Mutating an antibody Fv against a cyanobacterial sensory transduction regulator

The starting design is an antibody Fv that sits, mostly by its light chain, against a bacterial sensory transduction regulator from Cyanophyceae, possibly a single domain of that protein. All structures and binding effects here are computed, not measured.

Target sequence: MATVQNFDRSVIESYLTNRGLRFQRDDDGDFVVQFPYQEELGCEVILVFCAEGPQEDVYSVRLISNKRIPKEEWERVMSLCNDWNKEKRFPKAFLDIRITAEETLAIIVLEQHLHLKPGVHQDLFDDWTDIMVSGGFQFWMWVHKQHGL

Starting design: VH: EVQLQESGPSLVKPSQTLSLTCSVTGDSITRGVWSWIRKFPGNKLEYMGYIYSDGDTFYHPSLKSRISITRDTSKNQYYLQLNSVTTEDTATYYCASDGTLVWGAGTTVTVSS VL: DIVLTQSPATLSVTPGDSVSLSCRASQSAVIFLHWYQQKSHESPRLLIKYVSTLDSGIPSRFSGSGSGTDFTLSINSVETEDFGMYFCQQGYHQPSTFGGGTKLEIK

Folding the sequences together gives this model.
């Protein structure tokens, strides 16, 4: 039986290692899992697992794609994300538009946060994470197969 | 279209090393994930291990002490080596692409004296 | 390792019947659940990938559904060519694992 434990990056690492997922750590200490191009998704996918906040007690799961959204599609994609968020409880989907002097980058982000200041059972953590990850992949299957993205 | 073909001996003696080659056409083994799978008599299937695009490997824990998966990118081939075989290693061996879920035709290997 | 439990072990049907085959995972397979058909002396043939997507060239009488830990392969109006073994496979947890199979046989 799992016991309540303090949330920290070791809880994330336990999820990943128990599933045998190959991961890397980035400069911020976040866990990064890469999935190569999947025909059913129409893109490559990166999962990012984070401990955030001033006390690092907010768990975040983020699913990001290598697909860049051209400006003529922004309004349509924002509408699709809104439809998703209306119909699904999680994860949230949005178009993240970043404008710099050199370029404009627009990508779809699927993410969810869980506040774990009180601690967490590993089984609860694993189940919640599986659900968020599954939802993120289902979003991409849906938009790719049914909406041509 | 990716295609995979296994080659190697059909008979290996106990305690010897089983060596198989997977020849890949239609895609580069430097992309994606490439695996060895075996099917035992009685239809049980087992993933034996993987080789990733960067050459890193993963081995099933039960085989970890005896298995080696390697590759030759210039020939677009990857290899299975299974040491110290016993009759329990008798199986049909397949190579497969995990990204496209394509399998080779399989090669039956019998371990007996 | 993640155990995939397929039921029933054997399913005897008459051509024209519609059937459902179950695959249950001991932990979530996320969306990485695939179905294969295997006939005697042949390589496994991919039918359904990622829970519900038919592979190229697979008849529309096959369909897949489910999520998380519970998955179903359905065959609407079984044809004589459909008899054989059916396996599910999960690809999220390493090592990837297969179910024990369901034999679809003629009644």

Numbering runs sequentially along each chain, not by an antibody scheme. Binder residues are marked heavy or light; all others belong to the target.

Light V30, I31 and F32 in CDR-L1 and light Y92 in CDR-L3 cover a hydrophobic patch formed by target L21, F35, V133, F137 and M141. Polar contacts surround it. Light K49, a framework residue, forms salt bridges with target E39 and E40, while light Q27 and the backbone of light Q94 hydrogen-bond to target R19. Heavy Y52 and D54 in CDR-H2 hold target R22.

The first variant is light F32Y, at a ring that rests against target F35 and F137. The predicted binding outcome, compared with the starting design, is a large loss. The variant has no reliable pose. The added hydroxyl probably costs too much to bury among aromatic side chains that offer it no good hydrogen-bond partner.

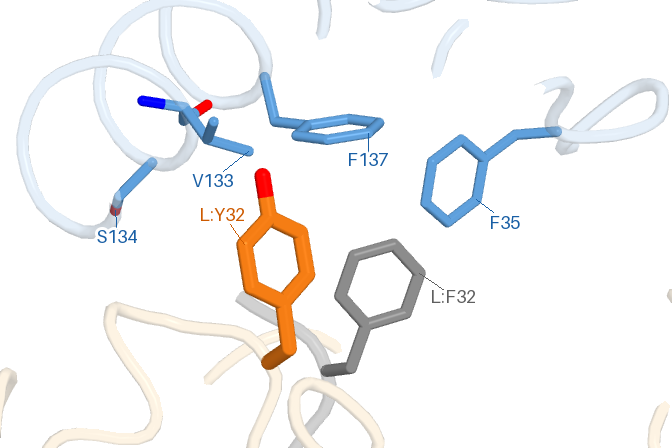
Light F32Y near target F35, V133, S134 and F137, with the old side chain gray, the new one orange and target residues blue. Throughout, dashed lines are the polar contacts of just the one model drawn; only those that persist from model to model count as bonds in the text.

Heavy D54S replaces the aspartate that forms a salt bridge with target R22. Per the model, it probably lowers affinity sharply relative to the start. No dependable complex emerges. Serine is shorter and neutral, so the likely cause is loss of the charge pair.

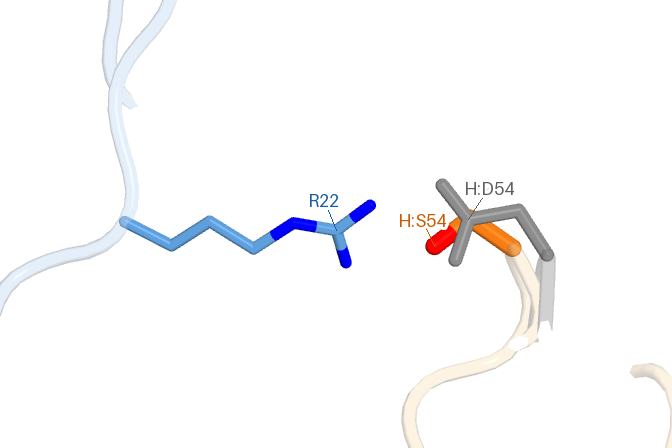
Heavy D54S beside target R22.

Light T53V/Y92V changes a CDR-L2 threonine touching target E40, along with the tyrosine that hydrogen-bonds to target Y15 and lies against L21, F35 and V133. With both mutations, the Fv is expected to bind far worse than the start. Its placement is uncertain. Valine may leave much of the tyrosine's space empty, but the two effects cannot be separated.

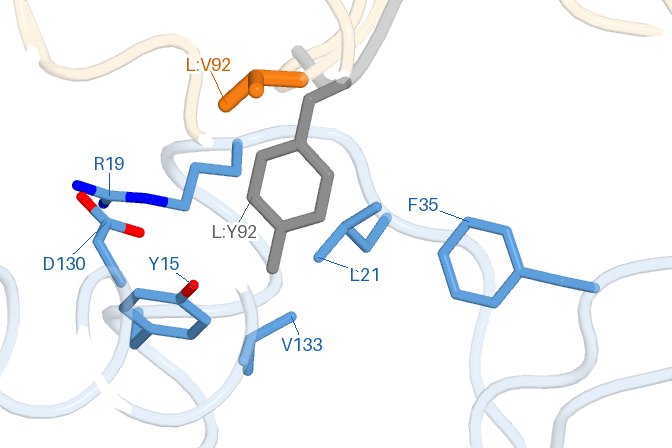
Light Y92V among target Y15, R19, L21, F35 and V133.

Light Y92N alters only that tyrosine, with its bond to target Y15 and its hydrophobic neighbours. Against the start, the computed outcome is a heavy loss. There is no trustworthy pose to inspect. Asparagine can hydrogen-bond, but presumably lacks the reach and nonpolar surface this site needs.

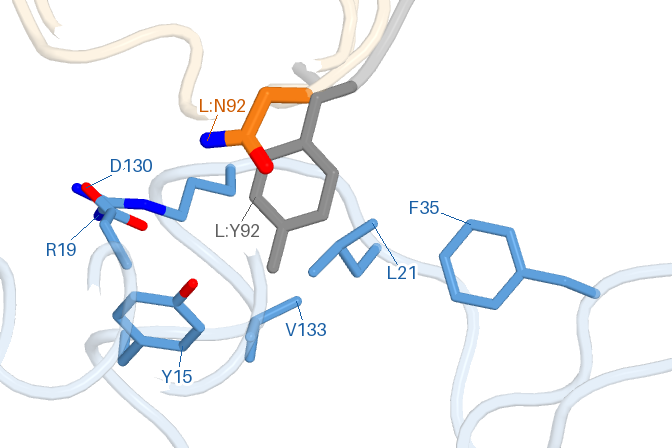
Light Y92N with target Y15, L21, F35 and V133.

Light S28L/Y50A replaces a CDR-L1 serine against target D130 and a CDR-L2 tyrosine that hydrogen-bonds to target Q38 and contacts E40 and M141. Modelled affinity probably falls far below that of the start. The Fv finds no clear placement. Removing the ring or putting leucine beside a carboxylate could each be responsible.

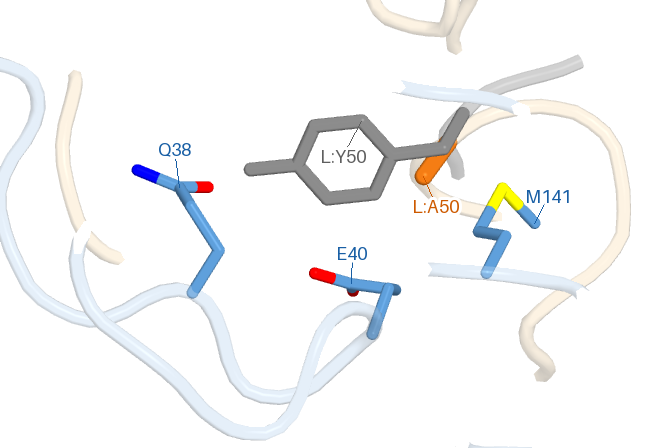
Light Y50A near target Q38, E40 and M141.

Light S28I changes just the serine next to target D130. If it is made, the Fv is predicted to bind much worse than the start. The pose is again unresolved. A bulky, branched hydrocarbon may crowd the loop or keep water from the aspartate. The starting design remains the best design so far.

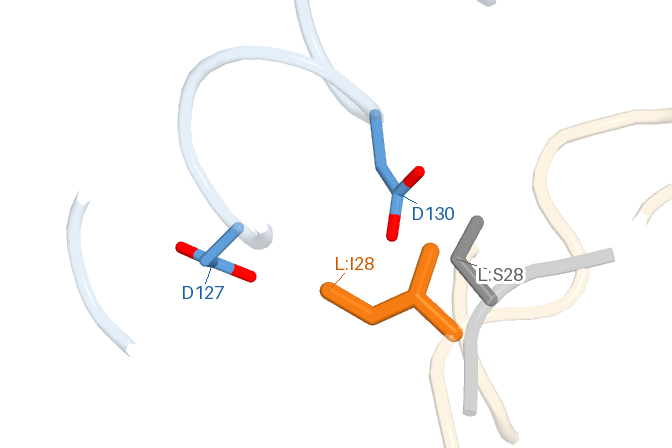
Light S28I beside target D127 and D130.

Light T53N swaps the threonine touching target E40 for an amide. The predicted outcome relative to the start is a gain. Asparagine touches the same glutamate, so the contacts do not explain the difference, though a more polar side chain may suit this acidic edge. Light T53N is carried forward.

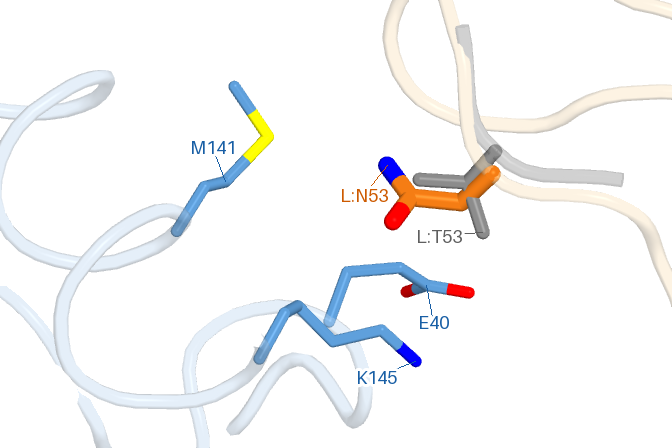
Light T53N near target E40, M141 and K145.

Heavy S53Y enlarges a CDR-H2 serine that has no consistent contact with the target. Per the model, it probably leaves affinity about level with the best design so far. The tyrosine hydrogen-bonds to target R22 and Q34, but these bonds may only repay the cost of displacing water and fixing the side chain in place. The mutation is not kept.

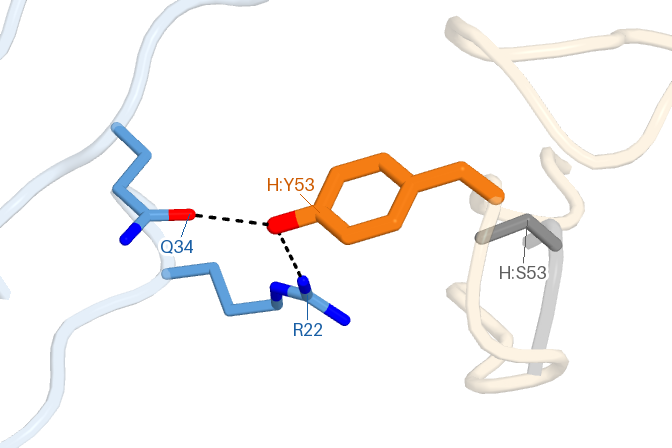
Heavy S53Y with target R22 and Q34.

Light Q27L/I31S changes two CDR-L1 residues, the glutamine bonded to target R19 and the isoleucine lying on target F137 and M141. With this pair, the Fv is expected to bind far worse than the best design so far. No convincing pose results. Leucine cannot make the side-chain hydrogen bond and serine offers little hydrophobic surface, so either could contribute.

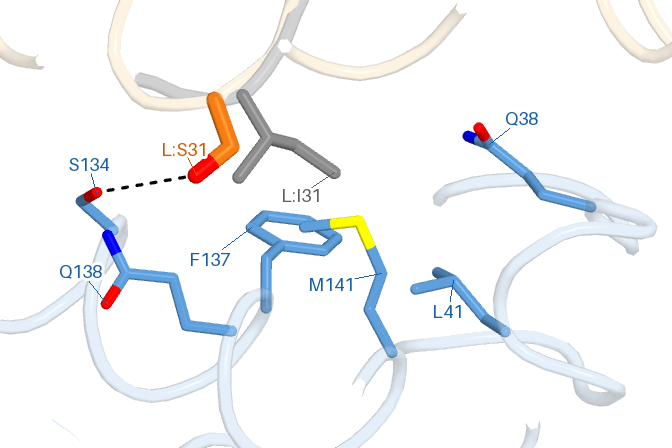
Light I31S near target S134, F137, Q138 and M141.

Light Y92F removes the hydroxyl that bonds to target Y15 and retains the ring that meets L21, F35 and V133. The computed outcome against the best design so far is a large loss. The complex cannot be placed with confidence. This suggests that a ring of this size depends on its hydroxyl here, for the hydrogen bond or the extra reach.

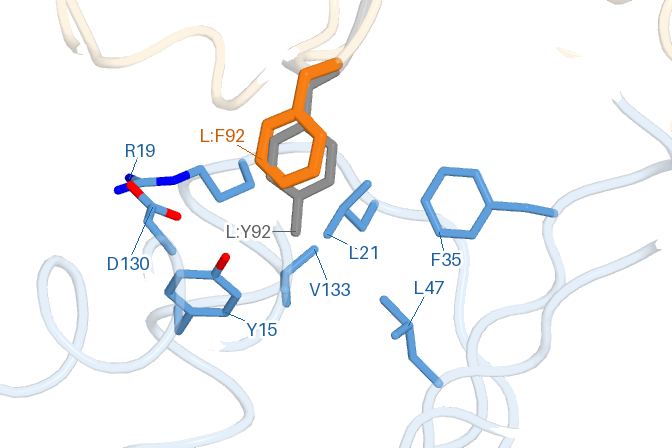
Light Y92F among target Y15, L21, F35, L47 and V133.

Light Y50F/Y92W exchanges two aromatics. In the best design so far, light Y50 rests on target Q38 and E40, and light Y92 still bonds to target Y15 and contacts L21, F35 and V133. Per the model, the pair probably boosts affinity. Light F50 keeps both contacts, while light W92 gives up the bond to target Y15, keeps the three hydrophobic partners and adds R19. Elsewhere, light V30 reaches target D130 and light K49 hydrogen-bonds to target Q38.

The bond to target Y15 is therefore dispensable in this setting. The larger indole may compensate through packing in a way phenylalanine cannot, although neither mutation is tested alone. Both are carried forward with light T53N.

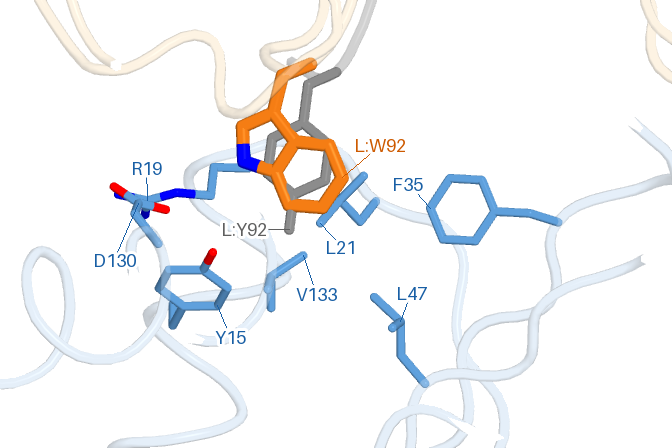
Light Y92W among target Y15, R19, L21, F35 and V133.

Light S28D/F32L alters the serine beside target D130 and the ring against target F35 and F137. If both are changed, the Fv is predicted to bind much worse than the best design so far. It has no reliable pose. Repulsion between the aspartates and lost aromatic packing are both plausible causes.

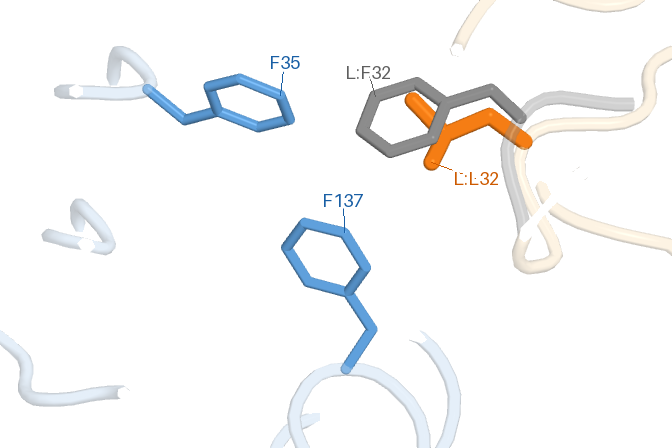
Light F32L beside target F35 and F137.

Heavy G99V adds a side chain in CDR-H3, where glycine only grazes target Q38. Compared with the best design so far, the modelled outcome is a gain. Valine settles against target P36, and probably helps by covering the nonpolar proline ring. It joins the three light mutations already kept.

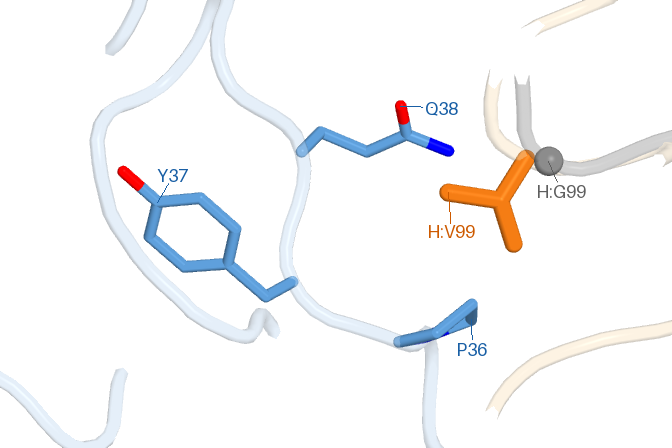
Heavy G99V near target P36, Y37 and Q38.

Light F50I replaces a ring that now contacts target Q38, E40 and M141. According to the model, it probably lowers affinity relative to the best design so far. Isoleucine keeps target E40 and M141 but misses Q38. Light I31 also loses target M141, and light F32 loses target F35, suggesting that the ring helps seat the neighbouring CDR-L1. The phenylalanine stays.

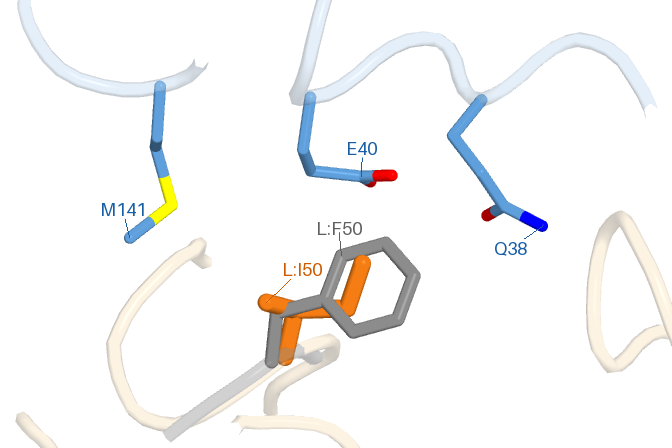
Light F50I with target Q38, E40 and M141.

Light N53I puts a hydrocarbon in place of the amide against target E40. With it, the Fv is expected to bind worse than the best design so far. Isoleucine touches target M141 and K145 as well as E40, but may shield the charged groups from water without offering a polar partner. The asparagine stays.

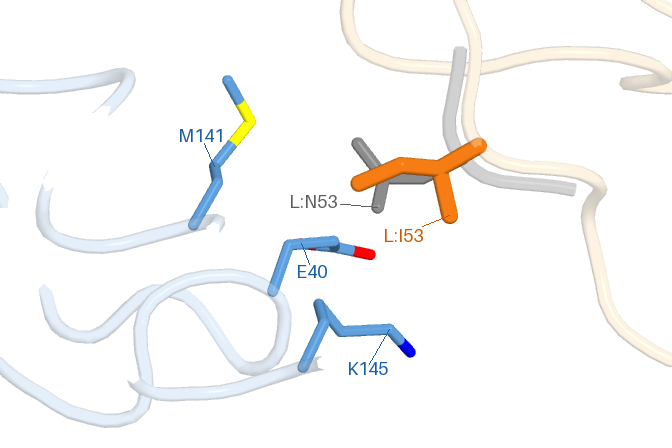
Light N53I near target E40, M141 and K145.

Light N53R/H93W changes that same neighbour of target E40 and a CDR-L3 histidine lying against target R19. The predicted outcome against the best design so far is a large loss. No clear pose remains. Arginine would complement the nearby acids in charge, but either larger side chain may be hard to fit, and the pair does not show which.

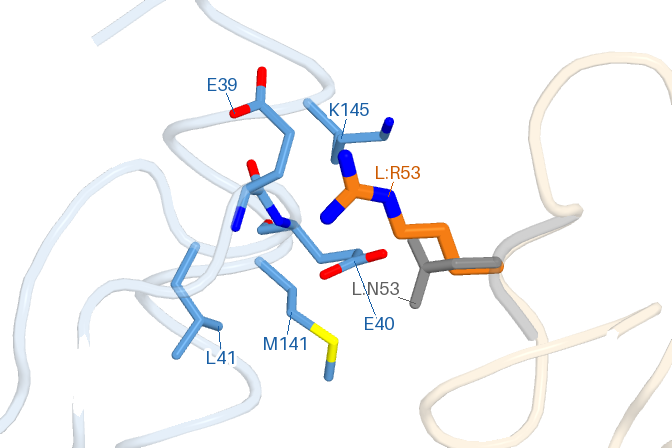
Light N53R near target E39, E40, L41, M141 and K145.

The best design overall carries heavy G99V and light Y50F/T53N/Y92W. It is predicted to bind far better than the start, with a confidently modelled interface.

Final design: VH: EVQLQESGPSLVKPSQTLSLTCSVTGDSITRGVWSWIRKFPGNKLEYMGYIYSDGDTFYHPSLKSRISITRDTSKNQYYLQLNSVTTEDTATYYCASDVTLVWGAGTTVTVSS VL: DIVLTQSPATLSVTPGDSVSLSCRASQSAVIFLHWYQQKSHESPRLLIKFVSNLDSGIPSRFSGSGSGTDFTLSINSVETEDFGMYFCQQGWHQPSTFGGGTKLEIK

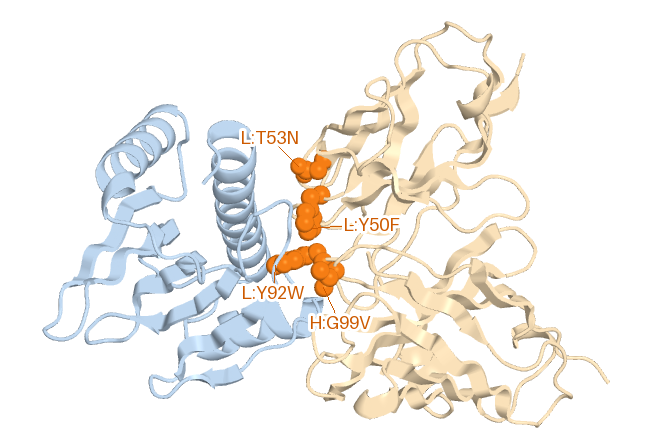
The whole final complex, with the target pale blue, the binder pale orange and side chains that differ from the start as orange spheres.

The predictions favor a binder that covers the target's hydrophobic patch with well-fitted nonpolar side chains: phenylalanine at light 32 against target F35 and F137, with light V30 and I31 alongside. Light 92 suits tyrosine or, together with light F50, tryptophan across target R19, L21, F35 and V133. An aromatic ring is preferred at light 50, and valine at heavy 99 adds useful packing on target P36.

Around the patch, they favor polar residues: serine at light 28 beside target D130, asparagine at light 53 beside target E40, and aspartate at heavy 54 for target R22, which heavy D56 also pairs with in the final design. Light K49 against target E40 and the backbone bond from light Q94 to target R19 persist, though neither position is varied.

The predictions argue against a hydroxyl on light F32, anything smaller than tyrosine at light 92, removing the charge at heavy 54, and isoleucine at light 28, 50 or 53. At the target's charged rim, extra contacts alone are not enough to improve predicted binding.